Design review of a nanobody against a DUF3310 domain-containing protein

Target, the DUF3310 domain-containing protein or possibly one domain of it: MTEEKINHPAHYNQLPHEVIEIVADRDFCSGNVVKYLMRAPYKGNAVDDLKKARWYLIWLLEHNYPIGSRDLYHKEYRMTCENANAISGPGAGEISKAIKLFVSGYGEEALAAIDKAIDEQESEK

Starting nanobody (VHH): QVQLQESGGGLVQPGGSLRLSCAASGSISNFFSMGWYRQPPGKQREWVATITRRGSTLYADSVKGRFAISRDNAKNTVYLQMNDLKPEDTAVYYCNASGRYGGSWGQGTQVTVSS

Structure prediction before any mutation:
Amino acid sequence: MTEEKINHPAHYNQLPHEVIEIVADRDFCSGNVVKYLMRAPYKGNAVDDLKKARWYLIWLLEHNYPIGSRDLYHKEYRMTCENANAISGPGAGEISKAIKLFVSGYGEEALAAIDKAIDEQESEK
Amino acid sequence: QVQLQESGGGLVQPGGSLRLSCAASGSISNFFSMGWYRQPPGKQREWVATITRRGSTLYADSVKGRFAISRDNAKNTVYLQMNDLKPEDTAVYYCNASGRYGGSWGQGTQVTVSS
């Protein structure tokens, strides 16, 4: 283990904005949806993170909690979309789509995109 | 656990049509989305179409304009109308439902497009 891995996880250099800047003002569940979706492409086991995001999204949908950004013109919405557009690696297309659908308020469609990403990655094995 | 059963597959000539049905053993209004995947011979399973609980429809690019997904909540059934079928549409078609405890899958129905 190195200090670089603790202070500068590998995925920091691949996204325009630090995830904490995006999710700090979100409630716990919605923040975790965004966090795990943005982290998944940069972890060795993306499926685990996609399933975590899925779990929190299901909770929001079942309890009718707000899904999207509270202000579509606000800095958080813009930073979220910029990170989504910068995602690369396995599953990037569906993960980027899921993030954009989520912050736009389309929770059921975001869930569908997450499920597609999981199936694609499990099918590769 | 809700069980899903596909039907309506078969052999059809290129340019023909089929309508697949996916009957659920319980209410489909409890799922956040339902959809269709397919597995062509010797290939990995691929997504085809999704209908959300709110009624939004999503399609893979390869089937847009030719396939239409719909549902009938009273019959607990999801449909896939497949028009202008092509040999590359040959696959086992699986119904899928997304709910709290993960996805439910049917057993599949064979669609073969051949002259």
């Amino acid at each position: 283990m190195t200090e670089e891995k603790i202070n500068h996880p590998a995925h920091y250099n691949q996204l325009p904005h630090e995830v904490i800047e995006i999710v700090a003002d979100r409630d716990f569940c919605s923040g975790n949806v965004v966090k795990y979706l943005m982290r998944a492409p940069y972890k060795g086991n993306a499926v685990d993170d996609l399933k975590k995001a899925r779990w929190y999204l299901i909770w929001l949908l079942e309890h009718n909690y707000p899904i999207g950004s509270r202000d579509l013109y606000h800095k958080e919405y813009r930073m979220t979309c910029e990170n989504a557009n910068a995602i690369s690696g396995p599953g990037a297309g569906e993960i980027s789509k899921a993030i954009k659908l989520f912050v736009s308020g389309y929770g059921e469609e975001a869930l569908a995109a997450i499920d597609k990403a999981i199936d694609e990655q499990e099918s590769e094995k | 656990q809700v069980q899903l059963q596909e039907s309506g597959g078969g052999l059809v000539q290129p340019g023909g049509s089929l309508r697949l049905s996916c009957a659920a053993s319980g209410s489909i209004s409890n799922f956040f989305s339902m959809g269709w995947y397919r597995q062509p011979p010797g290939k990995q399973r691929e997504w085809v179409a999704t209908i959300t609980r709110r009624g939004s429809t999503l399609y893979a690019d390869s089937v847009k304009g030719r396939f239409a997904i719909s549902r009938d909540n009273a019959k607990n059934t999801v449909y896939l109308q497949m028009n202008d079928l092509k040999p590359e549409d040959t696959a086992v078609y699986y119904c899928n439902a997304s709910g709290r405890y993960g996805g439910s899958w049917g057993q599949g129905t064979q669609v073969t497009v051949s002259s």

Residues are numbered sequentially along each chain, not by an antibody scheme. Every structure and binding outcome here is predicted from a modelled interface, and none is measured.

The site is mostly helical. One stretch of the target presents basic K51 and R54, hydrophobic I58 and L61, and acidic E62. Another carries acidic E108, E109, D115 and D119 around L111, A112 and K116. In the starting binder, CDR1 spans both stretches through F32, CDR2 sits on target E108 and E109, and CDR3 reaches target R54, E62 and D115. The framework meets target K116, D119 and S123. Both chains have an R54.

1. T57L changes a CDR2 threonine that has no stable contact with the target. With it, the binder is expected to bind more tightly than the starting design. The leucine makes no stable contact either, although framework Q44 gains a hydrogen bond to the backbone of target E120. The effect may be indirect, as the local contacts do not explain it. This candidate becomes the running best.

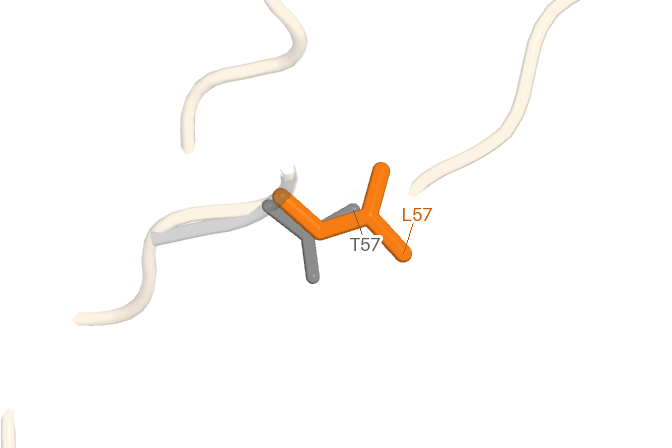
T57L, with the old side chain gray and the new one orange; target residues, blue in close-ups, are too distant to be drawn here. In every panel, a dashed line is a polar contact in that particular model; the description keeps to bonds found in a majority of the models.

2. L58M changes a CDR2 leucine resting against target E109, and G102L a CDR3 glycine that only grazes target R54. The pair improves predicted affinity. M58 keeps the same contact and L102 lies against target K51 and R54. Binder F32 gains contact with target E108, while binder T52 loses a hydrogen bond to it. Leucine plausibly covers the hydrocarbon stems of the two basic side chains, though either change could contribute. Both are carried forward.

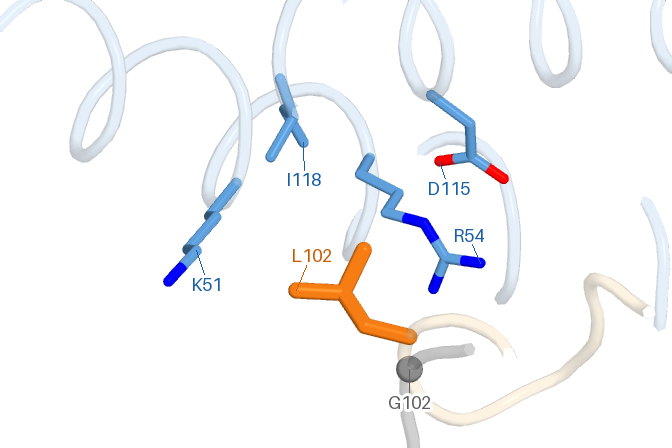
G102L with target K51, R54, D115 and I118.

3. S56D replaces a CDR2 serine that touches and hydrogen bonds to target E109. If it is made, binding is likely to be poorer in the model. The aspartate still touches E109, but puts a negative charge beside it in place of the hydrogen bond, so repulsion is the probable cause. S56 stays.

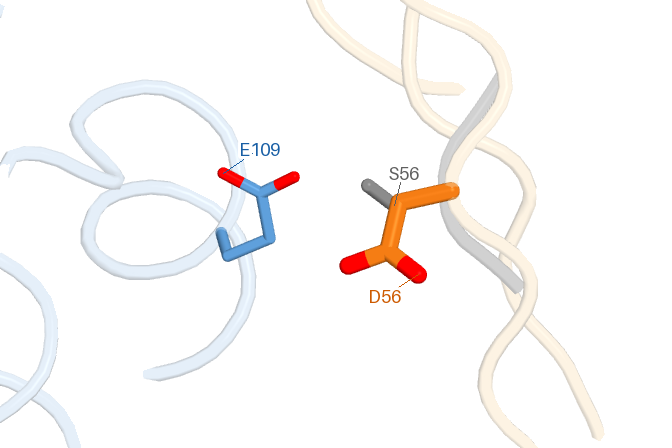
S56D beside target E109.

4. L102D replaces the CDR3 leucine lying against target K51 and R54. Binding drops, per the model. Aspartate hardly reaches either residue, despite their opposite charge. This suggests that the position benefits from nonpolar contact with their stems, which a short carboxylate cannot supply. L102 stays.

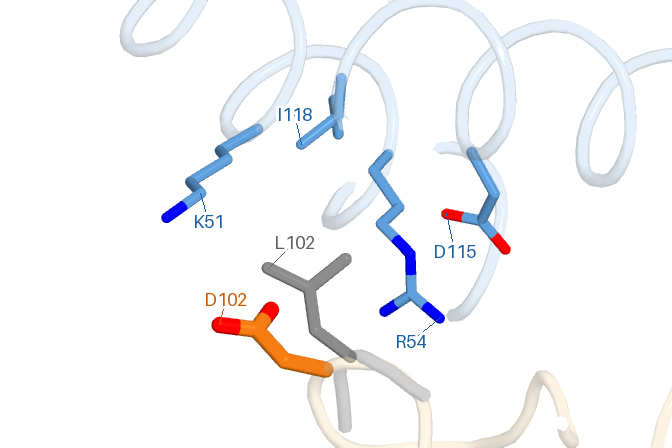
L102D with target K51, R54, D115 and I118.

5. F32Y adds a hydroxyl to the CDR1 ring seated among target I58, L61, E62, E108 and L111. S98T adds a methyl to the CDR3 serine that hydrogen bonds to target R54 and D115. With both, the binder is expected to bind less tightly. Y32 loses contact with E62, while T98 keeps the D115 bond, loses the other and touches L111. Either site may have little room for extra atoms, but the effects cannot be separated. Neither change is kept.

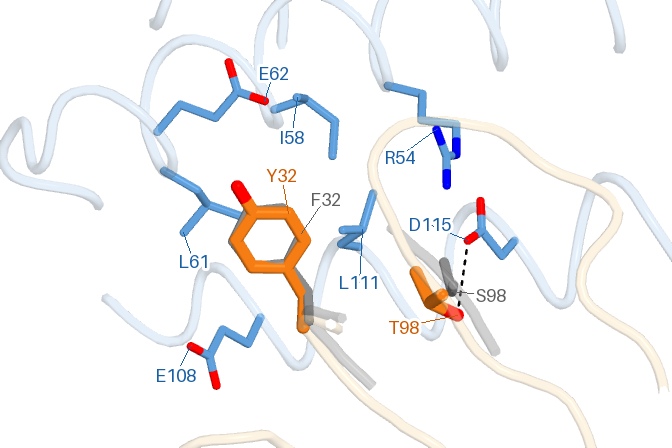
F32Y and S98T with target R54, I58, L61, E62, E108, L111 and D115.

6. F32N replaces that same ring, and T50Y a CDR2 threonine that only brushes target A112. Together they greatly weaken predicted affinity. The candidate has no reliable modelled placement, so its contacts are unknown. Loss of the hydrophobic ring, crowding by tyrosine, or both could be responsible. The running best stands.

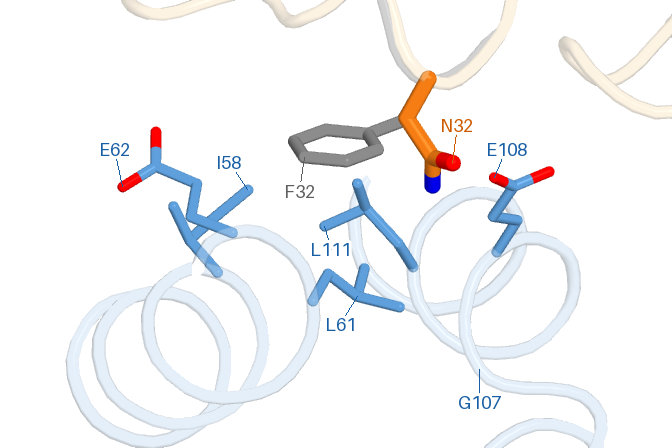
F32N laid onto the earlier design's pose, with target I58, L61, E62, E108 and L111.

7. R54H changes the binder's CDR2 arginine, which touches target Y106 and E108, bonds to E108 through its backbone and forms a salt bridge with E109. If it is made, predicted binding is comparable. Histidine keeps the backbone bond and contact with E108, and hydrogen bonds to E109. The salt bridge therefore seems dispensable. The change is not adopted.

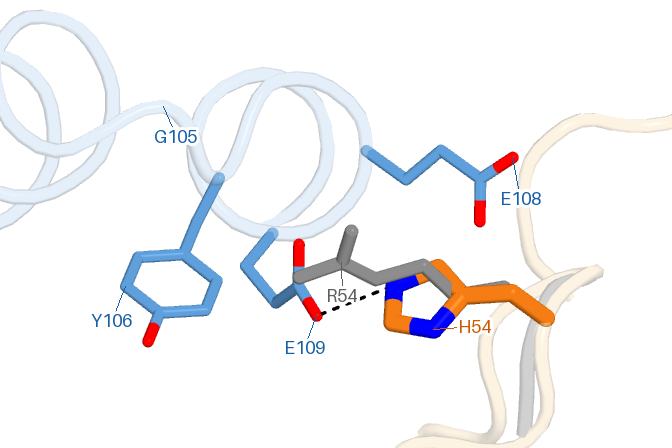
Binder R54H with target G105, Y106, E108 and E109.

8. N30S and S33T both lie in CDR1, where N30 has no lasting target contact and S33 just reaches target A112. Modelled binding holds steady. T33 settles against A112 and binder T52 gains a hydrogen bond to target E108, while binder R100 loses its backbone bond to target R54. These small shifts may cancel. Neither change is kept.

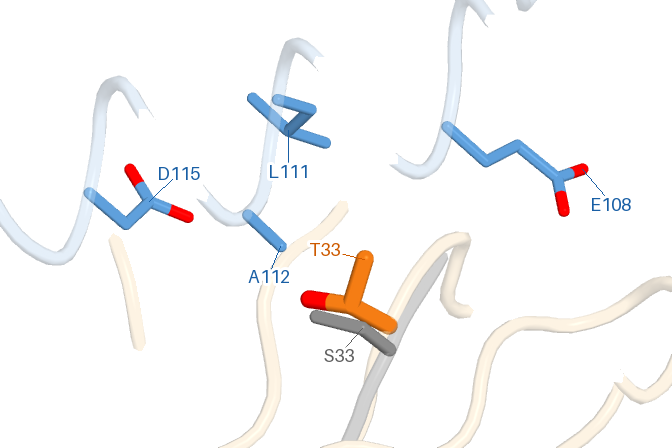
S33T with target E108, L111, A112 and D115.

9. G99Q gives a side chain to a CDR3 glycine whose backbone hydrogen bonds to target R54. With it, the binder is expected to bind about as tightly. The backbone bond remains, glutamine adds no contact, and binder F32 loses contact with target E62 and E108. The position apparently has room for a side chain. The running best is unchanged.

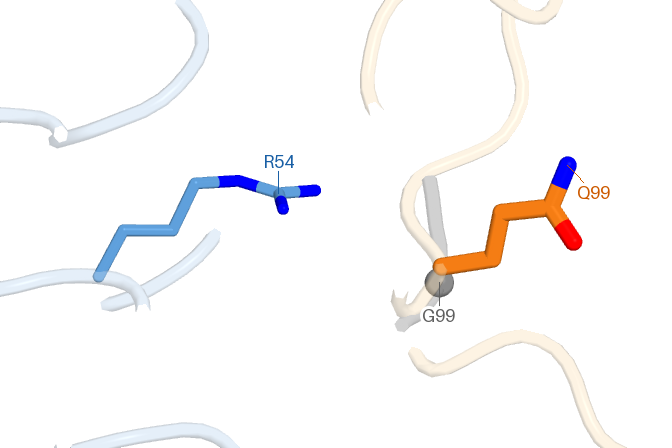
G99Q beside target R54.

10. T52W changes a CDR2 threonine that rests on target E108 and E109. It sharply weakens predicted affinity. No dependable bound arrangement emerges, plausibly because the indole is too large to fit between CDR2 and the helix. T52 stays.

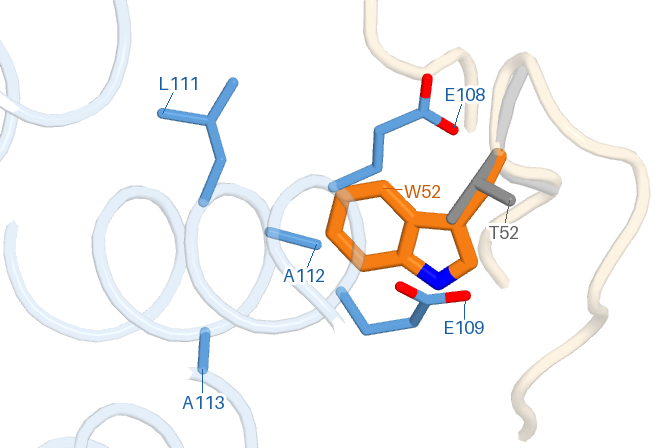
T52W laid onto the earlier design's pose, with target E108, E109, L111, A112 and A113.

11. S33R replaces the CDR1 serine at the edge of target A112. If it is made, binding is predicted to be far poorer. The model cannot place this binder with confidence. Although acidic target residues lie nearby, arginine is probably too long for a position facing the helix so closely. S33 stays.

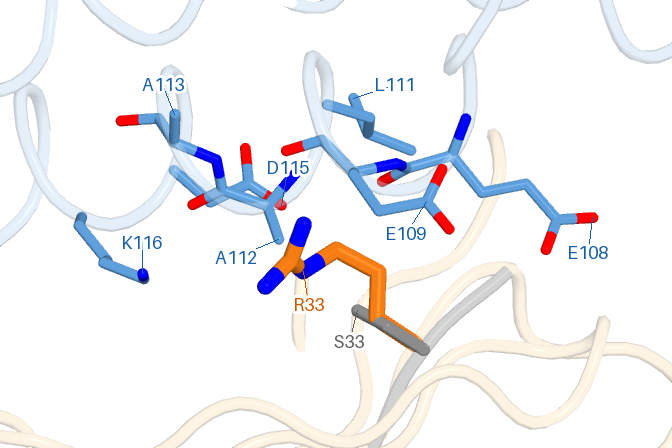
S33R laid onto the earlier design's pose, with target residues including E108, A112, D115 and K116.

12. Y101M and L102I change neighbours in CDR3. Y101 bonds through its backbone to target R54, and L102 lies against target K51 and R54. Binding stays about level, per the model. M101 only skims that arginine, while I102 keeps contact with it and trades K51 for target I118. Another aliphatic residue thus seems acceptable at 102. Neither change is adopted.

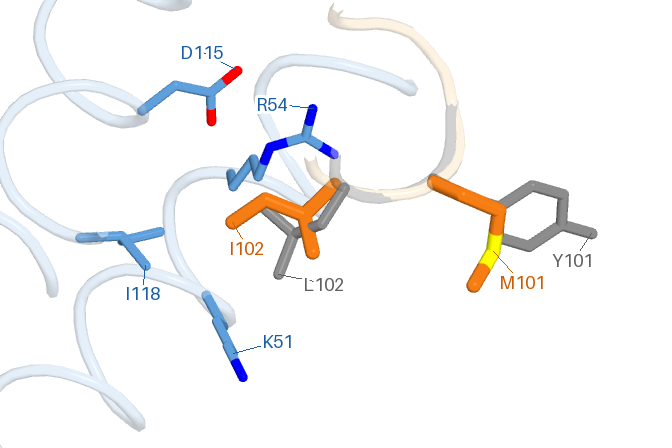
L102I and Y101M with target K51, R54, D115 and I118.

13. N30S, at the CDR1 position without stable contacts, comes with R54S, at the binder arginine that engages target Y106, E108 and E109. With these, the binder is expected to bind about as tightly. S54 loses the Y106 contact and the salt bridge, but keeps the backbone bond to E108 and adds a side-chain bond to it. As with histidine, the backbone interaction appears to matter more than the charge. The running best stands.

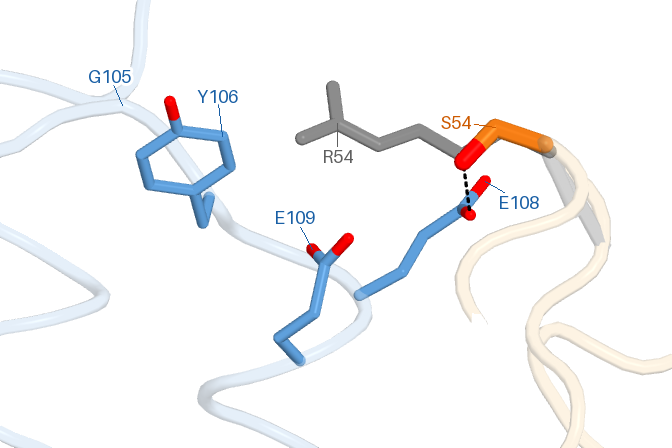
Binder R54S with target G105, Y106, E108 and E109.

14. S33Y changes the serine near target A112. R100I changes a CDR3 arginine with a salt bridge to target E62 and a backbone bond to target R54. The pair weakens predicted affinity. Y33 touches target L111, A112 and D115 and hydrogen bonds to D115, whereas I100 merely rests on E62. The lost polar interactions may outweigh the new contacts, or tyrosine may itself strain the fit. Neither change is kept.

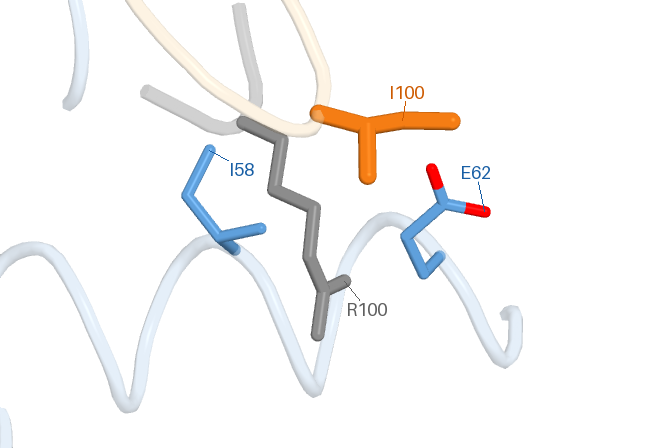
R100I with target I58 and E62.

15. R54S again replaces the binder arginine at target Y106, E108 and E109, now with S98L at the serine bonded to target R54 and D115. If both are made, modelled binding is far poorer. S54 bonds as in candidate 13, while L98 touches D115 but makes neither hydrogen bond. Binder F32 loses contact with target E108, and binder Q44 gains a bond to the backbone of target S123. Since R54S is tolerated alongside N30S, the likelier cause is a bulky nonpolar leucine against the D115 carboxylate, although S98L is not tested alone. Both changes are dropped.

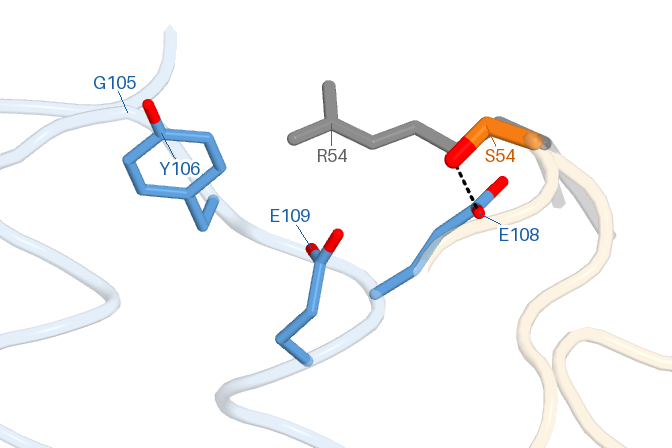
Binder R54S in this candidate, with target G105, Y106, E108 and E109.

16. G99W replaces the CDR3 glycine whose backbone bonds to target R54. Binding rises, per the model. W99 keeps that bond, and binder S98 gains contact with target L111 while losing its hydrogen bond to target R54. The indole makes no steady contact of its own, so the contacts do not clearly explain the gain. It may shape the loop in a way glutamine does not. The change is carried forward.

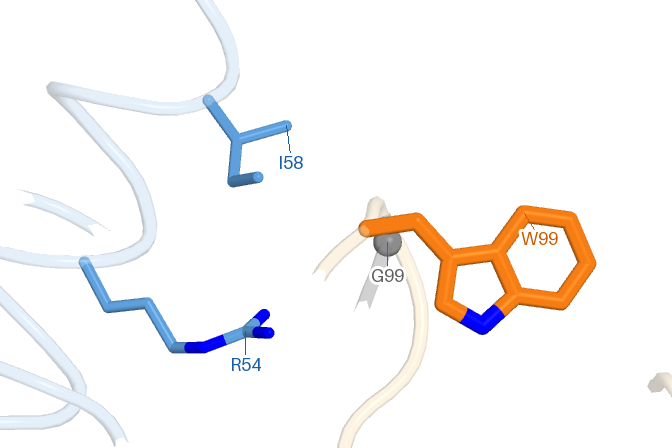
G99W with target R54 and I58.

The best design overall is candidate 16, which carries T57L, L58M, G99W and G102L. It is predicted to bind far better than the starting nanobody, and its interface is modelled with confidence.

Final sequence: QVQLQESGGGLVQPGGSLRLSCAASGSISNFFSMGWYRQPPGKQREWVATITRRGSLMYADSVKGRFAISRDNAKNTVYLQMNDLKPEDTAVYYCNASWRYLGSWGQGTQVTVSS

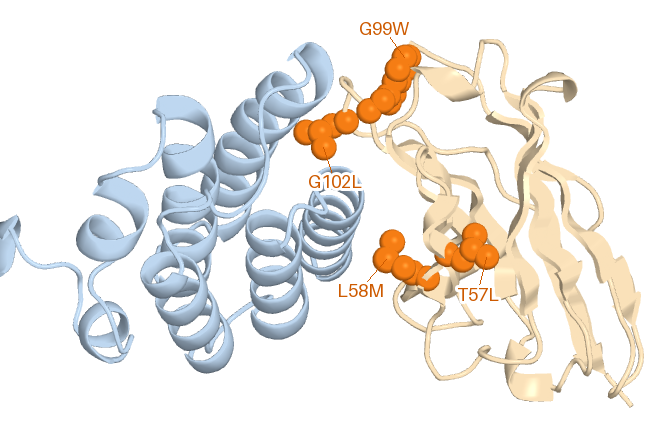
The whole final complex, with the target pale blue, the binder pale orange and the side chains that differ from the start as orange spheres.

Against this target, the predictions favor phenylalanine at binder position 32, on the patch formed by target I58, L61 and L111, and an aliphatic residue at 102 against the stem of target R54. They favor small residues along the acidic helix: serine or threonine at binder 33, T52 and S56 by target E109, and S98 by target D115. Binder R45, R53 and R100 form salt bridges with target D119, E108 and E62 respectively, while framework Y37, W47 and W105 cover target K116 and D119, though none of these is tested alone. Binder position 54 tolerates histidine or serine with its backbone bond intact. Binder L57 and W99 are favored for reasons that may be indirect, and M58 is supported only as part of a pair.

The predictions argue against aspartate at binder 56 or 102, tryptophan at 52 and arginine at 33. Less certainly, because the evidence comes from paired changes, they also argue against replacing binder F32 or R100 and against enlarging T50 or S98. An opposite charge nearby seems insufficient unless the side chain also fits the space.